Replacements in a nanobody against a dirigent protein from Eleusine coracana subsp. coracana

Target sequence: MAYYAIAPLLCMLVQRELYMHLYMHQIVTEPNLNQGGVVGPPNPNGFGSTFVTNWLLANGPDPNATLIGRAEGILMKTSQANLDHWYSSMNFVFKDTRFSGSTLKVMGSVPQNGEMSIIGGTGQFVMAQGVVEHTIFNQDGHSRIYELNVHAFYTPMASSMVSDLLYT

Starting nanobody (VHH): DVQLVESGGGVVQPGGSLRLSCVASGYYISQSNMGWYRQAPGKEREKVAHIAIFGNIDYADSAKGRFTISRDESKNTVYLQMNSLRPEDTAAYYCRAVNLFTRETYWGQGTLVTVSS

Backbone model:
Amino acid sequence: MAYYAIAPLLCMLVQRELYMHLYMHQIVTEPNLNQGGVVGPPNPNGFGSTFVTNWLLANGPDPNATLIGRAEGILMKTSQANLDHWYSSMNFVFKDTRFSGSTLKVMGSVPQNGEMSIIGGTGQFVMAQGVVEHTIFNQDGHSRIYELNVHAFYTPMASSMVSDLLYT
Amino acid sequence: DVQLVESGGGVVQPGGSLRLSCVASGYYISQSNMGWYRQAPGKEREKVAHIAIFGNIDYADSAKGRFTISRDESKNTVYLQMNSLRPEDTAAYYCRAVNLFTRETYWGQGTLVTVSS
């Protein structure tokens, strides 16, 4: 009977686990400025200020560290208090050899030490969920370097398995 | 129109303290990276302290440990607390704003600090 063959194939979908240790480089002045202001509401606390990001994801804190990817997205100041606290929604776009072109969808707040949520992914990271722990590794007037611990669960894109199920 | 107005300069003895203020009008400092620069007679203007919109702070080596930059967005004001002043700190002090959304740079007219031995 056909439903016996379908059930074993569905049970073979294997959730994978990813652990990565990365450094995210926010550069707030020239040279190598990697964010831009796009909305600056005229108010005293900066509420609603919006930036776009193209932050470096690297294997180390040095400017010459190996490129792993880019954190591409937005920052919004959604607090009405005078706090350095920004809502972030970013694609971690991988450019390394293992995951090139795949993304993790990461949402949370910066810069205070804490966690951001992995709320999805694309490419190899379809159905991803998990957490990105972040801490400030160092900062000065030019940059803020976050140390990241990425912990994700995902189901690898198994297009041949999905095509076989649909095809049959 | 945009103005930056510095105040709090004056004459102090070595080891003394001063607090400089920079009040912005015509826009909000919440839109800017803010900084303090100084220029002694016959010298080039140099950065003393900088505070980014994201809270990143930087000091010149000559200012570290003695000077503190801060801002109060509710008063649209940037401060420079200067402690343990030395004769070599004698200069005109200028407030600088770089608006991150328009990319315009603004300077104040300066306030004079004299540290007399």

The site on the target combined strands and loops. The strands supplied Gln35, Gly37 to Val39 and Arg144, along with the hydrophobic side chains of Phe51, Leu75 and Trp86. The loops supplied Val28, a proline-rich stretch from Gly40 to Gly46, Asn82, Asp84 and Gly141. In the starting model, the binder's CDR1 lay along the proline-rich stretch, CDR2 reached from Phe51 to the turn around Gly141, and CDR3 covered Gly37 to Gly40 and Phe51.

All structures and binding effects described here were computed, and none was measured. Residues are numbered sequentially along each chain, without an antibody numbering scheme. Each candidate was compared with its parent, the best design up to that point.

Candidate 1. If F101W were made, binding to the target would probably be severely compromised. In the parent, CDR3 Phe101 rested against the target's Gly37, Val39, Gly40 and Phe51. No reliable bound arrangement emerged with tryptophan, so its contacts could not be described. Glycines let a flat ring lie close to the backbone, and the larger indole may not have fitted that space. The starting design remained the parent.

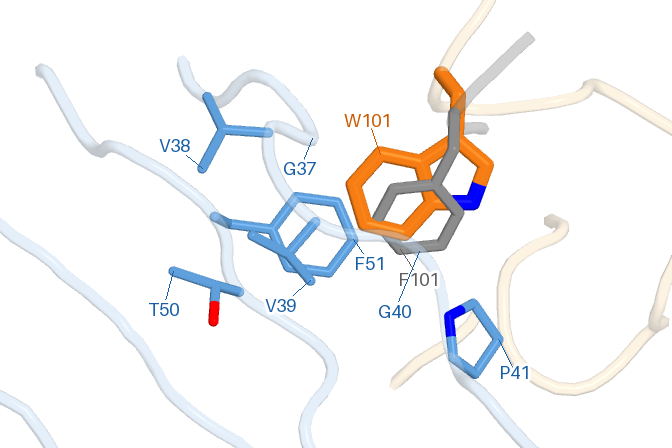
F101W near the target's Gly37 to Pro41 and Phe51, with the old side chain gray, the new one orange and target residues blue. In every panel, a dashed line is a polar contact in that particular model; the discussion ignores those that don't recur across predictions.

Candidate 2. Once G55Y/I57F was introduced, the binder was predicted to hold the target more tightly. In CDR2, Gly55 had only grazed the target's Asp84 and Arg144, whereas Tyr55 lay against Asp84. Phe57 kept the main-chain hydrogen bond that Ile57 had made with the target's Gly141, and the binder's His50 gained a bond to the backbone of the same glycine. The binder's Asp58 came close to the like-charged target Asp140, a possible cost. The added packing and hydrogen bonding may have outweighed it, though neither replacement could be credited alone. This candidate became the parent.

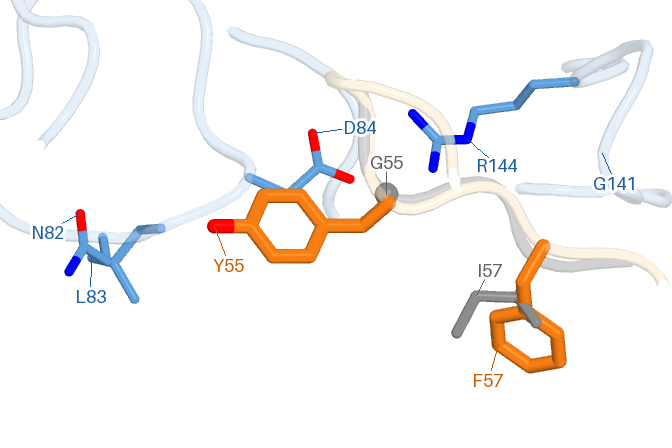
G55Y/I57F with the target's Asn82, Leu83, Asp84, Gly141 and Arg144.

Candidate 3. The predicted affinity conferred by Q31V trailed that of the parent by a wide margin. CDR1 Gln31 had hydrogen-bonded to the backbone of the target's Gly40. Valine, shorter and without a polar group, leaned on Pro41 instead. The neighboring binder residue Ser30 switched its backbone partner from the target's Asn43 to Pro44, and the binder's Phe54 picked up contact with the target's Val28. The new nonpolar contacts apparently did not make up for the lost bond to Gly40. Gln31 was kept.

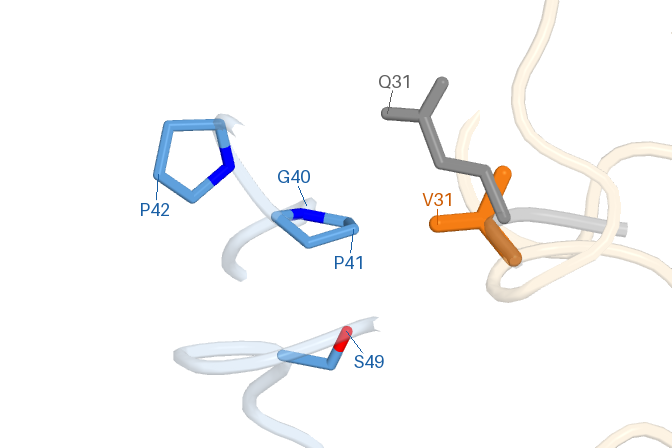
Q31V beside the target's Gly40, Pro41, Pro42 and Ser49.

Candidate 4. When Y28T/S30G/R103S was modeled, the complex was strongly destabilized. In CDR1, Tyr28 had covered the target's Pro42, Asn43 and Pro44, and Ser30 had bonded to the Asn43 backbone. CDR3 Arg103 had merely brushed the target's Gly36. The variant could not be placed on the target with confidence. Removing both a ring and a hydroxyl from the proline-rich loop seemed the likelier cause, but the three effects were not separated. The parent was unchanged.

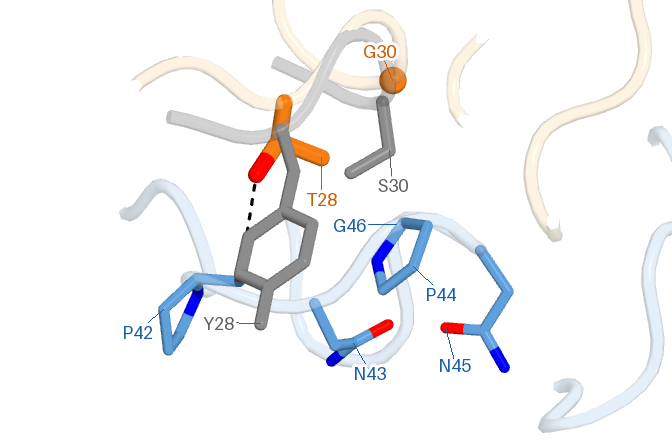
Y28T/S30G along the target's Pro42 to Gly46.

Candidate 5. Assessed the Q31E/F54V/L100V variant; the computed verdict was strongly detrimental. CDR2 Phe54 had sat among the target's Gln35, Phe51, Leu75 and Trp86, with its backbone bonded to Arg144. CDR3 Leu100 had touched the target's Phe51, and Gln31 had held the Gly40 backbone. The model gave no dependable complex. Valines would fill less of the hydrophobic patch, and glutamate lacks the amide that donates a hydrogen bond, so any of the three could have contributed. None was carried forward.

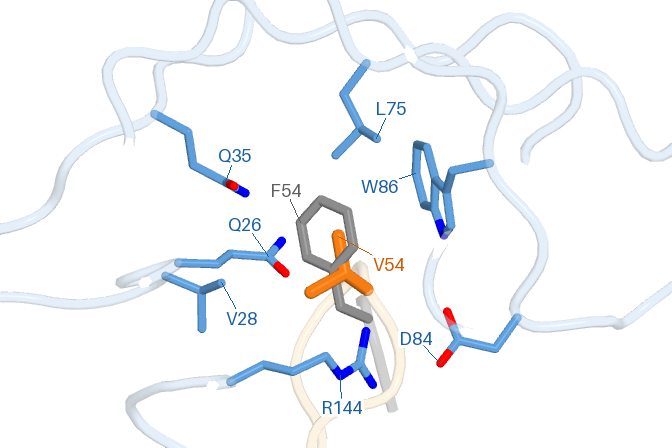
F54V among the target's Gln26, Val28, Gln35, Leu75, Asp84, Trp86 and Arg144.

Candidate 6. With S30D in place, binding would probably be badly impaired. The binder's Ser30 had bonded to the backbone of the target's Asn43, and this single replacement left no credible binding mode. A hydroxyl can donate a hydrogen bond to a backbone carbonyl, whereas a charged aspartate side chain cannot and is costly to shield from water. Either property could explain the result. The parent kept its serine.

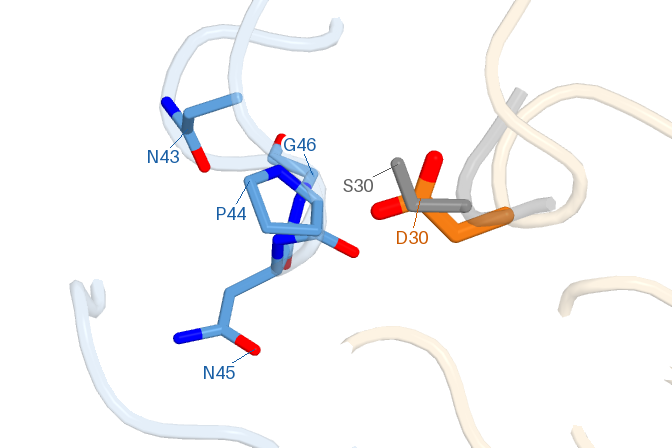
S30D next to the target's Asn43, Pro44, Asn45 and Gly46.

Candidate 7. Once F54L/N56R/F101M was introduced, the binder was expected to bind far more loosely. The binder's Phe54 and Phe101 had flanked the target's Phe51, and CDR2 Asn56 had rested on the target's Asp140 and bonded to its backbone. The position of the variant on the target was too uncertain to read contacts from. Leucine and methionine are hydrophobic but lack a flat aromatic face, and arginine may have been too long for the space asparagine occupied. The individual costs stayed unknown, and the parent was retained.

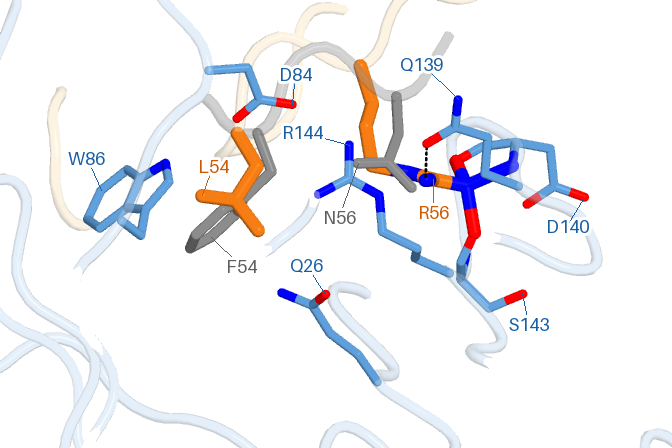
F54L/N56R with the target's Gln26, Asp84, Trp86, Gln139, Asp140, Ser143 and Arg144.

Candidate 8. The computed affinity with L100I fell below that of the parent. Leucine and isoleucine at this CDR3 position both lay against the target's Phe51, so the contacts did not explain the difference. Isoleucine branches right next to the backbone, which might have suited the loop less well. Leu100 stayed in the parent.

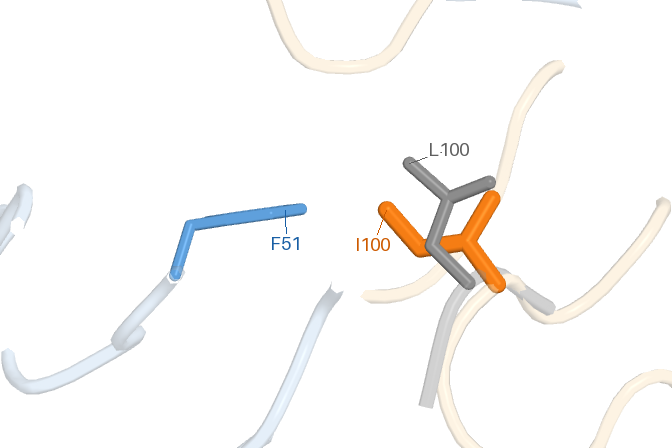
L100I against the target's Phe51.

Candidate 9. When L100Q was modeled, the complex was stabilized. Gln100 met the target's Phe51 just as leucine had, and again the contacts offered no explanation. Glutamine shares leucine's unbranched first side-chain carbon and ends in an amide that tolerates water. Together with the isoleucine result, this suggested that shape near the backbone mattered more here than hydrophobicity. The candidate became the parent.

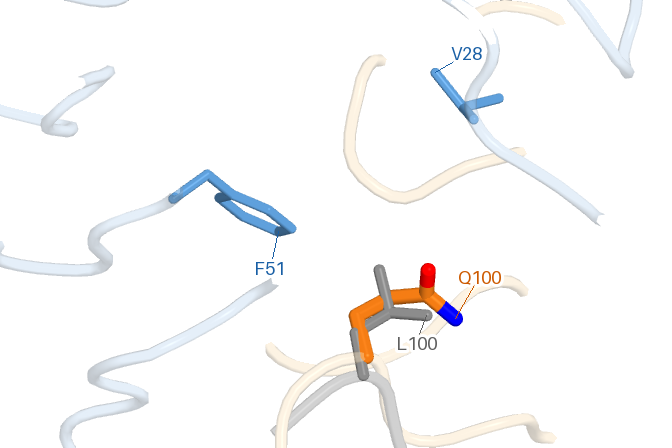
L100Q near the target's Val28 and Phe51.

Candidate 10. Assessed the Y28S variant; the predicted effect was highly detrimental. The binder's Tyr28 had spanned the target's Pro42, Asn43 and Pro44, but serine reached only Pro42. Elsewhere, the binder's Tyr55 gained a hydrogen bond to the target's Asn82, while framework Glu73 left Asn82 to touch Asn45 and bond to its backbone. Aromatic rings stack well on proline, and the loss of that broad surface probably outweighed the new polar contacts. Tyr28 was kept.

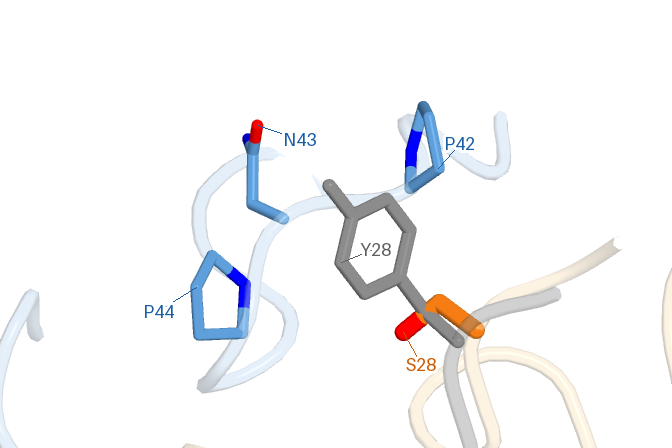
Y28S over the target's Pro42, Asn43 and Pro44.

Candidate 11. If D58Q/F101Y were made, binding would probably be greatly weakened. Gln58 removed the like-charge pairing with the target's Asp140, but it barely reached Gly141, which Asp58 had both touched and hydrogen-bonded. Tyr101 kept the ring's contacts, added the target's Val38 and bonded to the Val39 backbone. The binder's Asn56 gained contact with Gly141 and bonds to the target's Ser143 and Arg144. However, the binder's Gln31 lost its bond to Gly40, and Glu73 lost contact with Asn82. The missing backbone bonds at Gly40 and Gly141 may have counted for more than the gains, although neither replacement was isolated. Both were dropped.

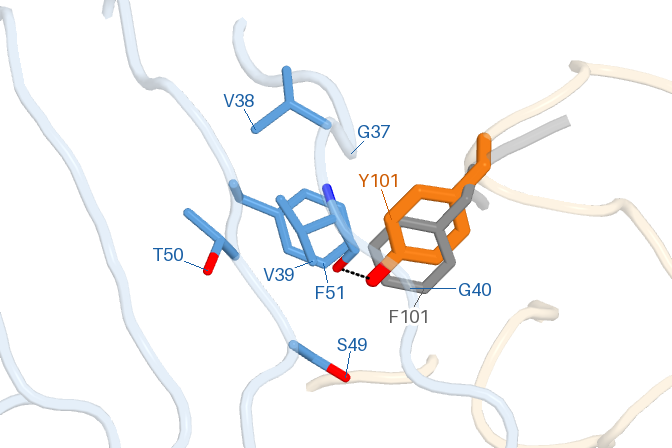
F101Y with the target's Gly37 to Gly40 and Ser49 to Phe51.

Candidate 12. Once S30T/M34H/Y55G was introduced, the binder was predicted to bind more tightly. Thr30 preserved the bond to the target's Asn43 backbone and added packing against Pro44 and Asn45, as would suit a hydroxyl accompanied by a methyl group. CDR1 position 34 made no lasting target contact as either methionine or histidine. Restoring Gly55 gave up the contact with the target's Asp84 and left only a light touch on Arg144, so Tyr55 was evidently dispensable in this setting. The binder's Gln100 also gained a main-chain bond with the target's Gly37. Thr30 offered a plausible explanation but was not tested alone. All three replacements passed into the new parent.

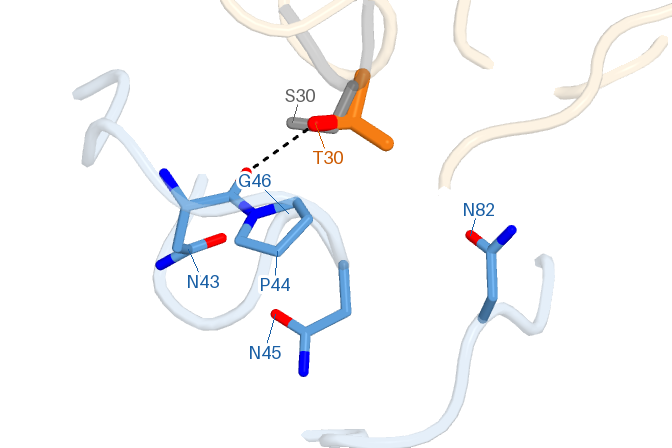
S30T beside the target's Asn43 to Gly46 and Asn82.

Candidate 13. The modeled affinity conferred by Q31D fell far short of the parent's. Like valine earlier, aspartate rested on the target's Pro41 and failed to bond to the Gly40 backbone. The binder's Thr30 shifted its bond from Asn43 to Pro44, while Glu73 and Phe101 lost contact with the target's Asn82 and Ser49, respectively. A similar pattern from a nonpolar and an acidic residue suggested that glutamine's reach and hydrogen-bond donor were what counted. The parent was unchanged.

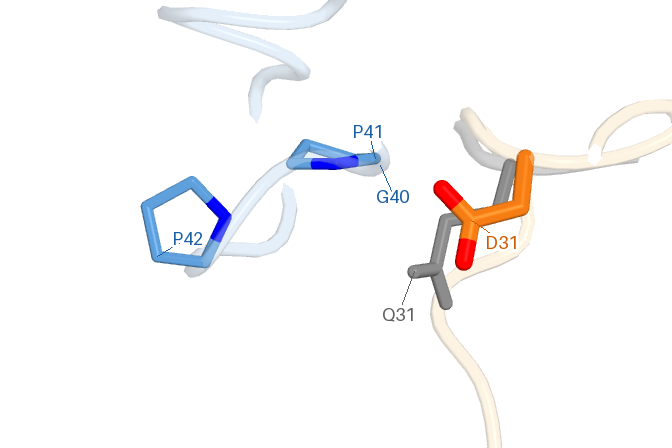
Q31D beside the target's Gly40, Pro41 and Pro42.

Candidate 14. When N33Q/F57L/F101Y was modeled, the complex was greatly destabilized. CDR1 Asn33 had bonded to the backbone of the target's Val28, Phe57 had paired with Gly141 through its main chain, and Phe101 had covered Gly37 to Gly40, Ser49 and Phe51. No trustworthy complex was obtained. Lengthening residue 33 could have misplaced its amide, and leucine could in principle still make the main-chain bond at 57. Tyr101 had now appeared in two disfavored candidates, but always with other replacements, so its role stayed unresolved. None of the three was kept.

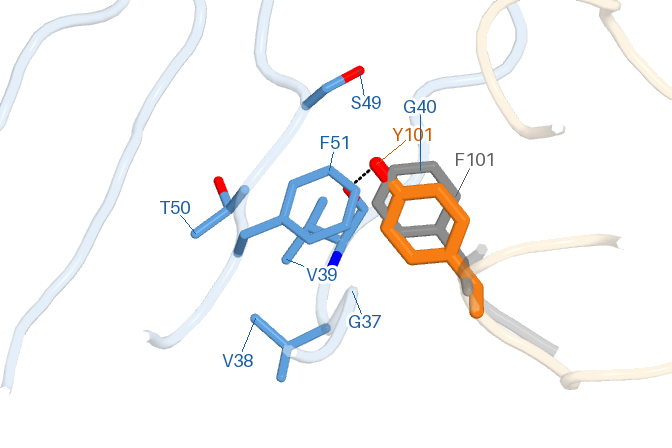
F101Y facing the target's Gly37 to Gly40, Ser49, Thr50 and Phe51.

Candidate 15. Assessed the A52P variant; the computed verdict was severely detrimental. CDR2 Ala52 had lightly touched the target's Val28 and Gly141, and proline pressed more firmly on Gly141. The binder's Thr30 gained a bond to the Pro44 backbone, but Asn33 lost its bond to Val28, His50 lost its bond to Gly141, and Ile53 came away from the target's Phe51. Proline's rigid ring and missing backbone NH probably distorted CDR2 and displaced its neighbors. Ala52 was retained.

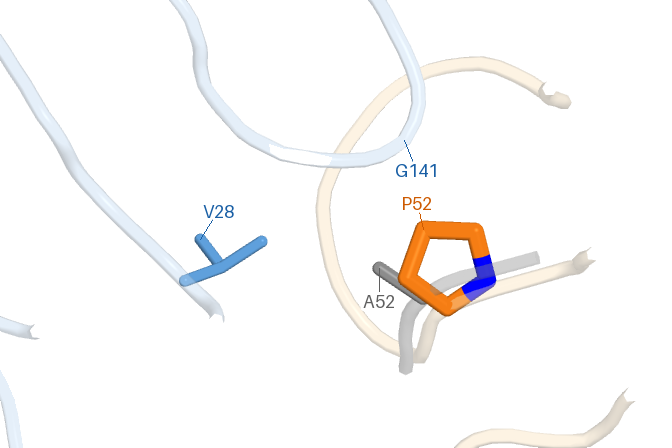
A52P near the target's Val28 and Gly141.

The best design overall was candidate 12, which differed from the start by S30T/M34H/I57F/L100Q. It was predicted to bind far better than the starting nanobody, and its interface was modeled with confidence.

Final sequence: DVQLVESGGGVVQPGGSLRLSCVASGYYITQSNHGWYRQAPGKEREKVAHIAIFGNFDYADSAKGRFTISRDESKNTVYLQMNSLRPEDTAAYYCRAVNQFTRETYWGQGTLVTVSS

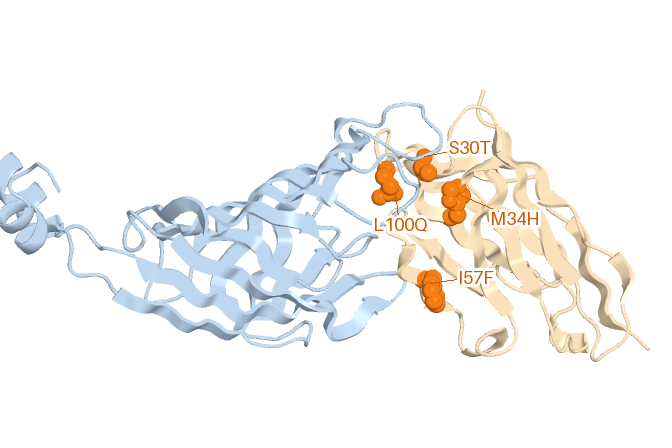
The whole final complex, with the target pale blue, the binder pale orange and the side chains that differ from the start as orange spheres.

For this target, the predictions favored aromatic rings on nonpolar surfaces, combined with hydrogen bonds to exposed backbone. The rings were the binder's Tyr28 over the target's Pro42 to Pro44, Phe101 over Gly37 to Gly40 and Phe51, and Phe54 among Phe51, Leu75 and Trp86, though Phe54 was never replaced alone. Along the proline-rich loop, the models preferred a small hydroxyl residue at binder position 30 and glutamine at 31. At 100, glutamine was favored over leucine, and leucine over isoleucine. In the best model, the binder's Asn33 held the target's Val28 backbone, while His50, Asn56, Phe57 and Asp58 held the backbone of Asp140 and Gly141.

The predictions argued against a small side chain at binder position 28, aspartate at 30 or 31, valine at 31, proline at 52 and tryptophan at 101. New contacts generally did not rescue a candidate that had lost its bonds to the backbone of the target's Gly40 or Gly141.